The target is an IstB-like ATP-binding domain-containing protein from Coriobacteriales.

Target sequence: MGRAEVVLLISKTGCGKSFLCQALGNAACSKLIPTRYLRLADVFDRLNRSRAFDAASYYSFIDDLKSVQLLILDDFLTTPIATQNAVDLFEILEGCNEKVATLIASQLEPHEWYLWIEGESMADSILGRVASAARRYDLDGPDMRRYFAKDMPEL

Starting nanobody, with residues numbered sequentially along the chain: QVQLVETGGGLVQTGGSLRLSCKASGRTDNIYSMGWFRQAPGKERDFVAKIRVVFGETTYADSVKGRFTISRDNASNMVYLLMNNLKPEDTAVYYCAADVVYEGPSGGIYFEDYWGQGTQVTVSS

Predicted structure:
Amino acid sequence: MGRAEVVLLISKTGCGKSFLCQALGNAACSKLIPTRYLRLADVFDRLNRSRAFDAASYYSFIDDLKSVQLLILDDFLTTPIATQNAVDLFEILEGCNEKVATLIASQLEPHEWYLWIEGESMADSILGRVASAARRYDLDGPDMRRYFAKDMPEL
Amino acid sequence: QVQLVETGGGLVQTGGSLRLSCKASGRTDNIYSMGWFRQAPGKERDFVAKIRVVFGETTYADSVKGRFTISRDNASNMVYLLMNNLKPEDTAVYYCAADVVYEGPSGGIYFEDYWGQGTQVTVSS
Repeated sequence: MGRAEVVLLISKTGCGKSFLCQALGNAACSKLIPTRYLRLADVFDRLNRSRAFDAASYYSFIDDLKSVQLLILDDFLTTPIATQNAVDLFEILEGCNEKVATLIASQLEPHEWYLWIEGESMADSILGRVASAARRYDLDGPDMRRYFAKDMPEL
Repeated sequence: QVQLVETGGGLVQTGGSLRLSCKASGRTDNIYSMGWFRQAPGKERDFVAKIRVVFGETTYADSVKGRFTISRDNASNMVYLLMNNLKPEDTAVYYCAADVVYEGPSGGIYFEDYWGQGTQVTVSS
């Protein structure tokens, strides 16, 4: 199958979220799976600087994000984002759709992300790609502790 | 649950000014926008103004642009409607409203509207 999954890791306390993301990234790299780990705010910071430099730098970074088999976006939408970065986020998610497995980790739930996205239509588009299509794991629940132990060594 | 309470209505002469206030209480952390609607006798409830809570973007009905100003105080969860150059056609019951975002049963996005009790504004000739 040529499809790549989107996985959501949600932890309201933040406890263990980044540790699990980094552990999964390290496990993937040890299995020679091309992997990129970035905090979402750092993605936007890099895109904003690249856009200010020239279009080639911007597209080069976008292509780099799509060049892996696993993209891990940590601290997803934990701060407000303006329309330009909402468009950037949508383009990344579209470009990775069915091509790059994407792991999204956040302290906030998807409906809270809606609050942080400037522009209603972009919020609908982003949430349509992520919240309705993704396999979701809530790290603070008892059932997720079982999945934690089971999933860590196998990623 | 969000509760909204309006104050500041009353009787004012044509050309005068009023400031309406709306206090939001209860669970206010997921309010998307707050705003004002009005209903004149025998008419449907009409949009007046709204403000996006996180980003502060404001939207006005054409009939009030340039005369009315909506603003918000984040610390107190207060929304204000400053009404200048009032006209007799502004006479209505003014309702505060909040649009609140929730996660729906299937994980989708769901909005629910909350309304205040309304406050009467009467503009005399």

Everything said here about structure and binding is computed; none of it has been measured in a laboratory.

Two mutations in CDR3, the third binding loop, are made together: V101P and G107N. In the starting design, the binder's Val101 rests against Leu115 on a target helix, while Gly107 has no lasting contact with the target. Is this pair of mutations likely to be harmful to binding?

Result: No, it is likely beneficial, and the model places the variant above the start. Pro101 still meets the target's Leu115 and now reaches His111 too, while Asn107 only grazes Arg136. Elsewhere, the binder's Lys50 forms a salt bridge with Glu120, and Ile109 settles against Pro110. The broader contact of Pro101 may help, but the two mutations are not tested apart. Both are carried forward.

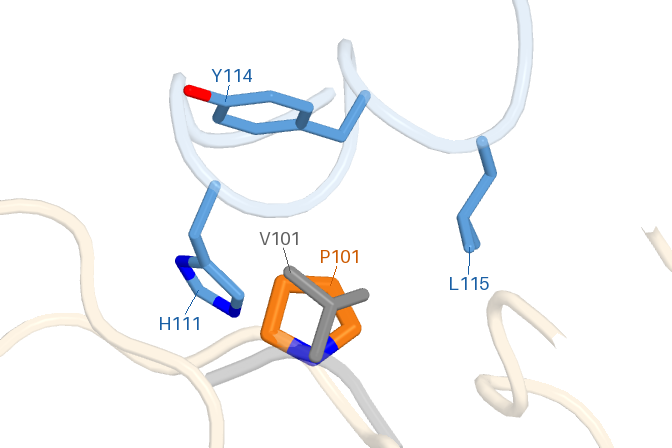
Close-up of V101P with the target's His111, Tyr114 and Leu115; the old side chain is gray, the new one orange and the target's residues blue. Dashes in these pictures mark polar contacts in a single prediction; the text follows the consensus of the predictions, so the two can differ.

The next variant joins F55Y in CDR2 with Y102W in CDR3. Phe55 is buried among the target's Pro80, Ile81, Trp116, Ile117 and Glu118, a largely greasy patch. Tyr102 makes only slight contact with His111. Where is this variant predicted to land relative to the best design so far?

Result: Far below it. The model finds no binding arrangement it trusts, so there are no new contacts to read. Tyrosine is phenylalanine plus a polar hydroxyl, which may sit poorly in so greasy a patch, but Y102W could equally be to blame. The best design so far is unchanged.

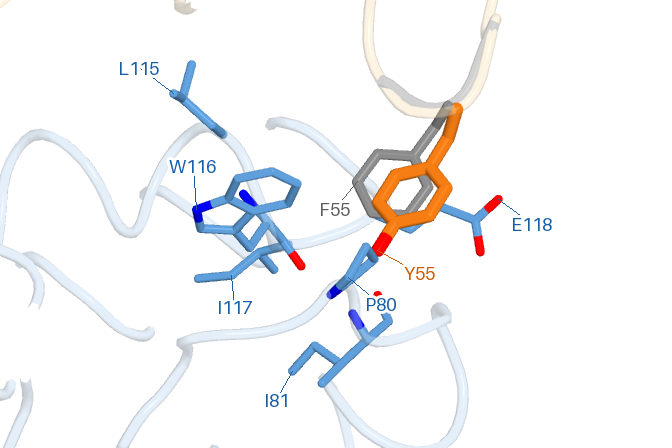
Close-up of F55Y, laid onto the earlier design's pose, with the target's Pro80, Ile81, Leu115, Trp116, Ile117 and Glu118.

I'm deciding whether to order a variant with two CDR2 mutations, R52N and F55Y. The side chain of Arg52 hydrogen-bonds to the target's backbone at Leu115 and Ile117, and Phe55 fills the same greasy patch as before. Is the variant expected to bind the target better or worse than the best design so far?

Result: Worse; predicted binding drops sharply, and again no reliable pose emerges. Asparagine is shorter than arginine and carries no charge, so it may fail to replace Arg52's hydrogen bonds. F55Y has now appeared in two large predicted losses, each time with a partner, which raises suspicion without proving the point. Neither mutation is kept.

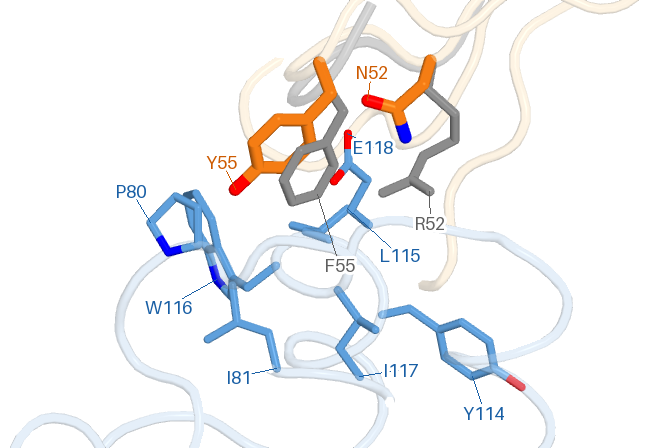
Close-up of F55Y and R52N, laid onto the earlier design's pose, with the target's Pro80, Ile81, Tyr114, Leu115, Trp116, Ile117 and Glu118.

E103T is a single mutation in CDR3. Glu103 touches the target's His111 and forms a salt bridge with Arg136, but its negative charge also lies close to that of Glu109. Would one anticipate this variant to bind the target less well than the best design so far?

Result: No; better binding is predicted. Thr103 hydrogen-bonds to His111 through both its side chain and its own backbone, and also rests against Pro110. The binder's Asn107 now hydrogen-bonds to Arg136 and touches Pro110 and Ala131, though Tyr32 loses Glu120 and Val54 loses Leu115. A small, neutral polar residue probably suits this spot because it bonds to His111 without setting a negative charge beside Glu109. E103T is carried forward.

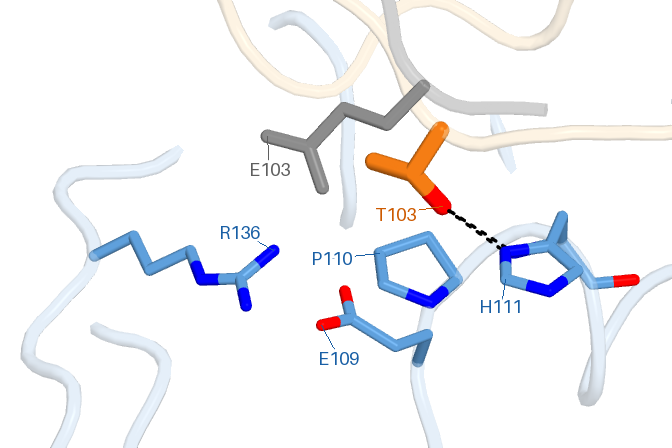
Close-up of E103T with the target's Glu109, Pro110, His111 and Arg136.

P101V and T103R come together in CDR3; the first restores the starting residue. Pro101 lies against His111 and Leu115, and Thr103 holds His111 through its hydrogen bonds while touching Pro110. Is this pair likely to be harmful to binding?

Result: Yes, likely very harmful. Val101 keeps both of its neighbors. Arg103 gains a salt bridge with the target's Glu109 and still touches His111, but Thr103's hydrogen bonds are gone, and the binder's Ile109 loses Pro110 and Leu127. Arg103 also brings its positive charge near that of Arg136, a plausible source of the loss, though P101V may contribute. The best design so far stands.

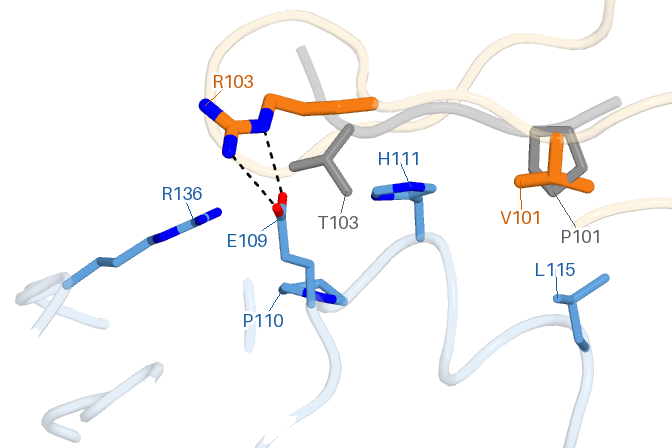
Close-up of T103R and P101V with the target's Glu109, Pro110, His111, Leu115 and Arg136.

The next variant carries R52L in CDR2 and F111L in CDR3. Arg52 hydrogen-bonds to the backbone of Leu115, and Phe111 lies against Tyr114. Where is it predicted to land relative to the best design so far?

Result: Below it. Leu52 has only marginal contact with Glu118 and Gly119, while Leu111 touches Tyr114 and Glu120. The binder's Tyr32 gains hydrogen bonds to the target's backbone at Ile117, Gly119 and Glu120, but Thr103 loses Pro110, its own backbone's hydrogen bond to His111, and its side chain's bond to the backbone of His111. Leucine cannot make the side-chain hydrogen bond that arginine makes, which may explain part of the loss; F111L may account for the rest. Neither is kept.

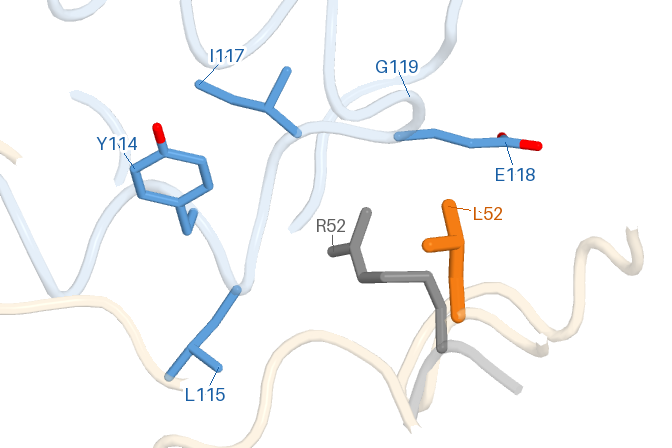
Close-up of R52L with the target's Tyr114, Leu115, Ile117, Glu118 and Gly119.

I'm deciding whether to order the Y32R variant, a single mutation in CDR1. Tyr32 rests against the target's Tyr114 and Leu115. Is it expected to bind better or worse than the best design so far?

Result: Worse; predicted binding drops. Arg32 keeps both neighbors and even adds a hydrogen bond to Tyr114, while the binder's Arg52 moves against Glu120 and gives up its hydrogen bond to the backbone of Leu115. That lost bond may outweigh the gain, but the contacts do not settle it. Tyr32 stays.

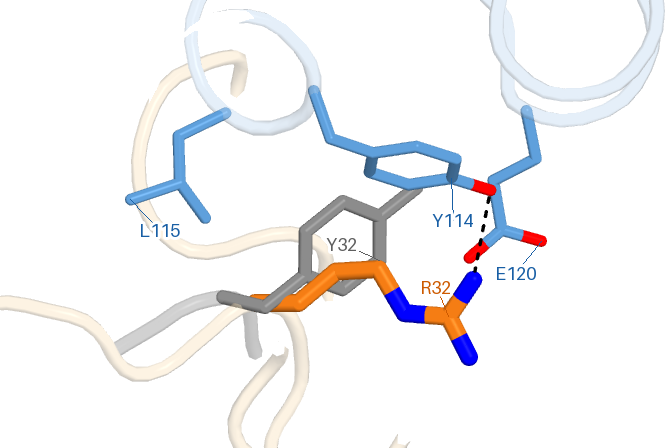
Close-up of Y32R with the target's Tyr114, Leu115 and Glu120.

F111L now appears alone in CDR3, where Phe111 lies against the target's Tyr114. Would one anticipate this variant to bind the target less well than the best design so far?

Result: Yes, weaker binding is predicted. Leu111 still touches Tyr114, and the binder's Val54 and Pro101 pick up Leu115 and Tyr114 respectively. Against that, Asn30 loses Leu115, and Thr103 loses Pro110 and its backbone hydrogen bond to His111. Leucine has no aromatic ring to set against the ring of Tyr114, a likely reason for the drop. Phe111 stays.

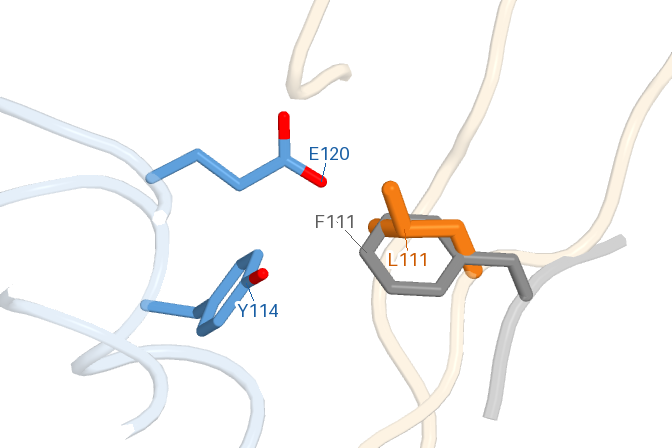
Close-up of F111L with the target's Tyr114 and Glu120.

Y32F in CDR1 is paired with Y102E in CDR3. Tyr32 rests against Tyr114 and Leu115, while Tyr102 has only a light touch on His111. Is this pair likely to be harmful to binding?

Result: Yes, likely very harmful. The model settles on no dependable pose, so no contacts explain the loss. Y32F removes a hydroxyl and Y102E adds a negative charge, and nothing here shows which matters more. Both are dropped.

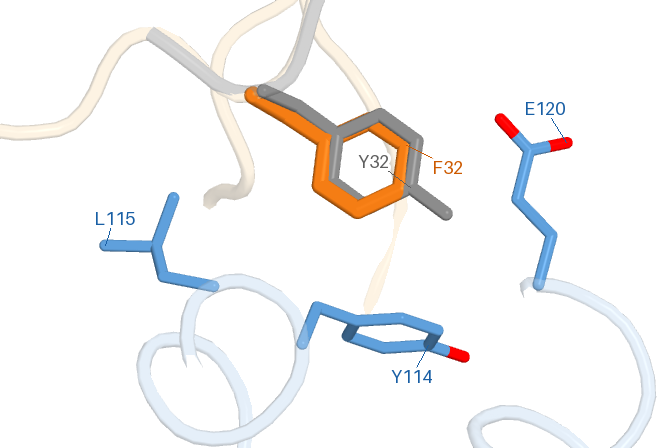
Close-up of Y32F with the target's Tyr114, Leu115 and Glu120.

Two positions become glycine: N30G in CDR1 and N107G in CDR3. Asn30 touches the target's Leu115. Asn107 lies against Pro110 and Ala131, and hydrogen-bonds to Arg136 and to the backbone of Ala131. Where is this variant predicted to land relative to the best design so far?

Result: Below it. Gly30 keeps only a faint contact with Leu115, and Gly107 has no lasting one. The binder's Tyr32 gains Glu120, but Thr103 loses Pro110 and its side-chain hydrogen bond to the backbone of His111. Glycine has no side chain to replace what either asparagine did, a fair explanation for the pair but not for either mutation alone. Both asparagines stay.

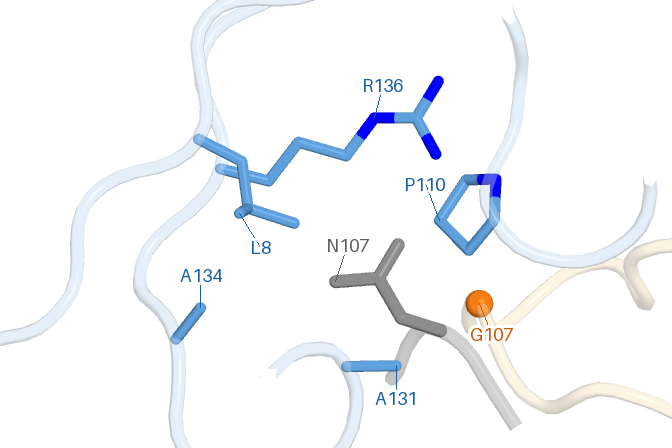
Close-up of N107G with the target's Leu8, Pro110, Ala131, Ala134 and Arg136.

I'm deciding whether to order a variant that joins Y32N in CDR1 with N107G in CDR3. Tyr32 lies against Tyr114 and Leu115, and Asn107 has the contacts just described. Is it expected to bind better or worse than the best design so far?

Result: Better; predicted binding improves. Asn32 keeps Tyr114 and Leu115 and adds a hydrogen bond to the target's Glu120, while Gly107 barely meets Ala131. The binder's Arg52 shifts its hydrogen bond from the backbone of Leu115 to that of Tyr114 and gains contact with Glu120. Val54 loses Trp116, and Asp99 now sits near the like charge of Glu120. The polar Asn32 bonding to Glu120 may drive the gain, though the pair is not separated. Both are carried forward, so position 107 is glycine again, as at the start.

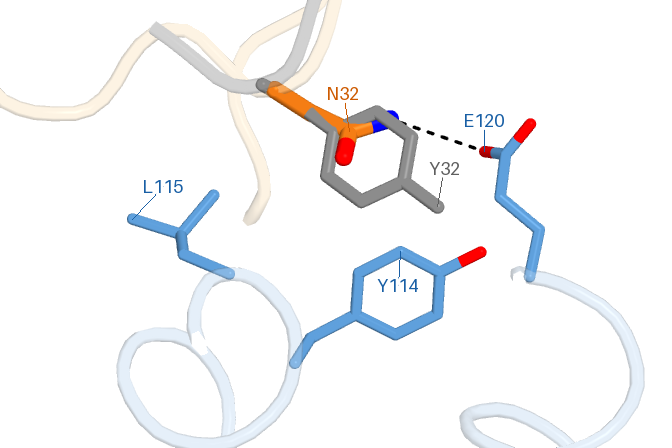
Close-up of Y32N with the target's Tyr114, Leu115 and Glu120.

N30F in CDR1 is combined with R52L in CDR2. Asn30 touches Leu115. Arg52 hydrogen-bonds to the backbone of Tyr114 and Ile117 and lies against Glu120. Would one anticipate this variant to bind the target less well than the best design so far?

Result: Yes, much weaker binding is predicted, and the model offers no trustworthy pose. Leucine is uncharged and cannot form Arg52's hydrogen bonds, which may matter here, but N30F changes at the same time. Neither is kept.

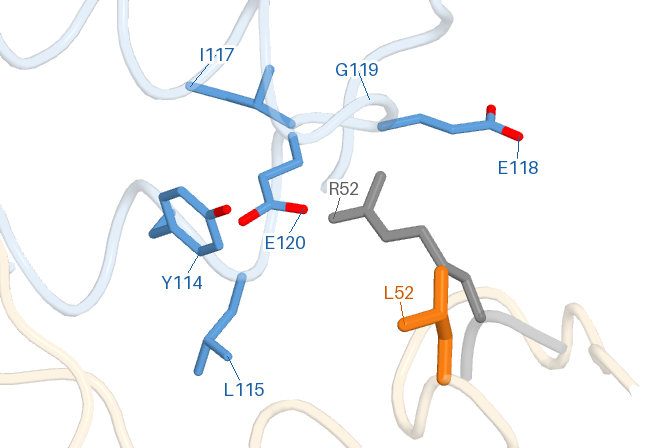
Close-up of R52L with the target's Tyr114, Leu115, Ile117, Glu118, Gly119 and Glu120.

N30F is now made by itself, replacing the Asn30 that touches the target's Leu115. Is it likely to be harmful to binding?

Result: No, it is likely neutral. Phe30 keeps Leu115 and adds Glu112, and the binder's Val54 regains Trp116, yet the prediction hardly moves. The added contacts seem to bring no net benefit. Since N30F is tolerated alone, R52L becomes the likelier culprit in the previous variant, unless the two clash only in combination. Asn30 is retained.

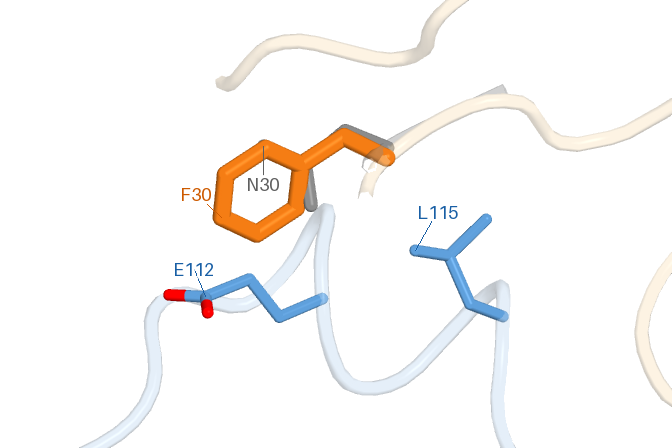
Close-up of N30F with the target's Glu112 and Leu115.

N32Y in CDR1, which restores the starting residue, joins E57T in CDR2. Asn32 touches Tyr114 and Leu115 and hydrogen-bonds to Glu120; Glu57 hydrogen-bonds to the backbone of Gly119. Where is this variant predicted to land relative to the best design so far?

Result: Below it. Tyr32 keeps Tyr114 and Leu115 but not the bond to Glu120, and Thr57 hydrogen-bonds to Glu118 instead of Gly119. The binder's Arg52 gains hydrogen bonds to the backbone of Leu115 and Glu118 but loses Tyr114's backbone and Glu120, while Phe55 loses Ile81. Losing the bond between Asn32 and Glu120 is a reasonable suspect, with E57T as a possible accomplice. Neither is kept.

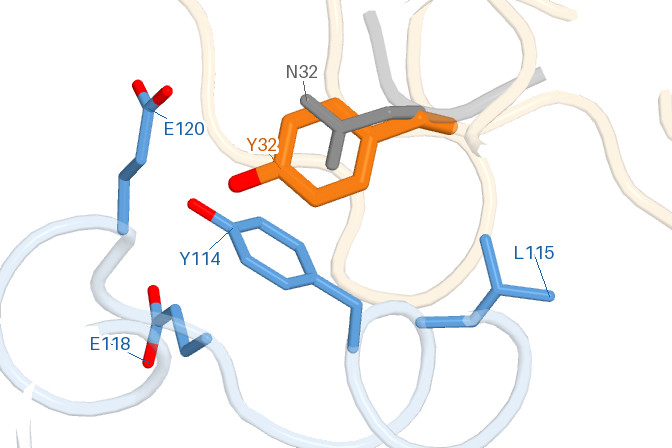
Close-up of N32Y with the target's Tyr114, Leu115, Glu118 and Glu120.

I'm deciding whether to order a variant with two CDR3 mutations, D99R and F111L. Asp99 sits near the like charge of the target's Glu120, and Phe111 lies against Tyr114. Is it expected to bind better or worse than the best design so far?

Result: Worse; predicted binding drops. Arg99 finds no lasting partner, so reversing the charge earns no salt bridge with Glu120. Leu111 still touches Tyr114, and Val54 and Pro101 gain Trp116 and Tyr114, but Thr103 loses its backbone hydrogen bond to His111. Losing the aromatic ring at 111 probably contributes, as F111L alone was also predicted to weaken binding; the effect of D99R remains unclear. Neither is kept.

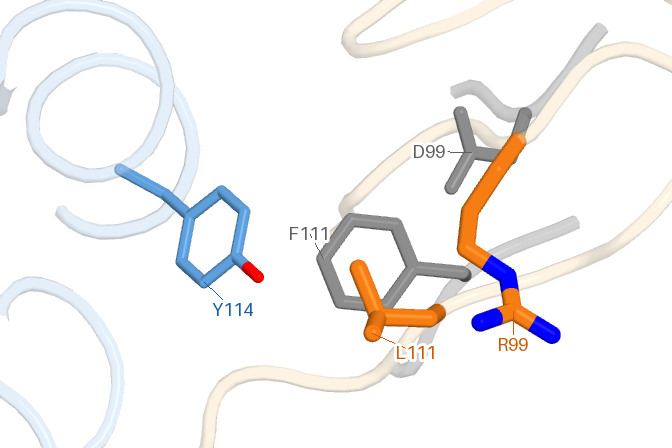
Close-up of F111L and D99R with the target's Tyr114.

The overall best is therefore the design carrying Y32N, V101P and E103T relative to the start. It is predicted to bind far better than the starting design, though the model is only moderately confident in its interface.

Final nanobody sequence: QVQLVETGGGLVQTGGSLRLSCKASGRTDNINSMGWFRQAPGKERDFVAKIRVVFGETTYADSVKGRFTISRDNASNMVYLLMNNLKPEDTAVYYCAADVPYTGPSGGIYFEDYWGQGTQVTVSS

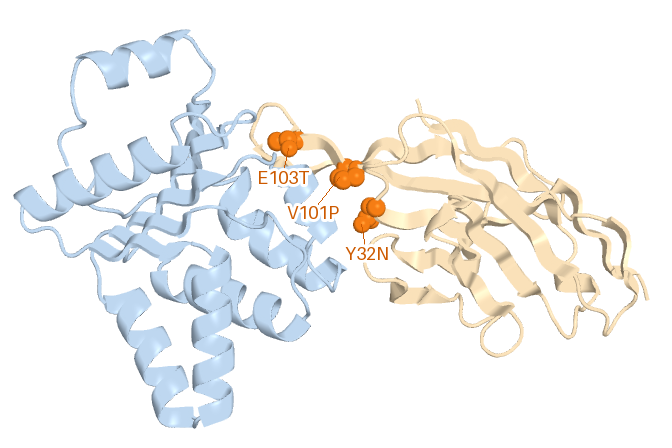
The whole final complex, with the target pale blue, the binder pale orange and the side chains that differ from the start shown as orange spheres.

What does this target want from a binder? The predictions favor a large aromatic residue at 55, where Phe55 fills the greasy patch around Pro80, Ile81, Trp116 and Ile117; tyrosine there appears only in heavily losing pairs. They favor keeping Arg52, whose side chain bonds to the target's backbone, since asparagine and leucine lose in every pairing tried. Phe111 should stay aromatic against Tyr114, the clearest of these lessons because F111L also loses alone. At 103, a small, neutral polar residue suits His111: threonine beats glutamate by itself, and arginine loses badly in a pair. At 32, asparagine, which can bond to Glu120, looks better than tyrosine, though both comparisons involve a second mutation; arginine loses to tyrosine alone. Proline at 101 looks favorable but is never isolated. Position 30 accepts asparagine or phenylalanine equally, and 107 can be glycine in the best design. Above all, the predictions advise against placing charge at 103 between Glu109 and Arg136, and against trading away Arg52 or the aromatic rings at 55 and 111.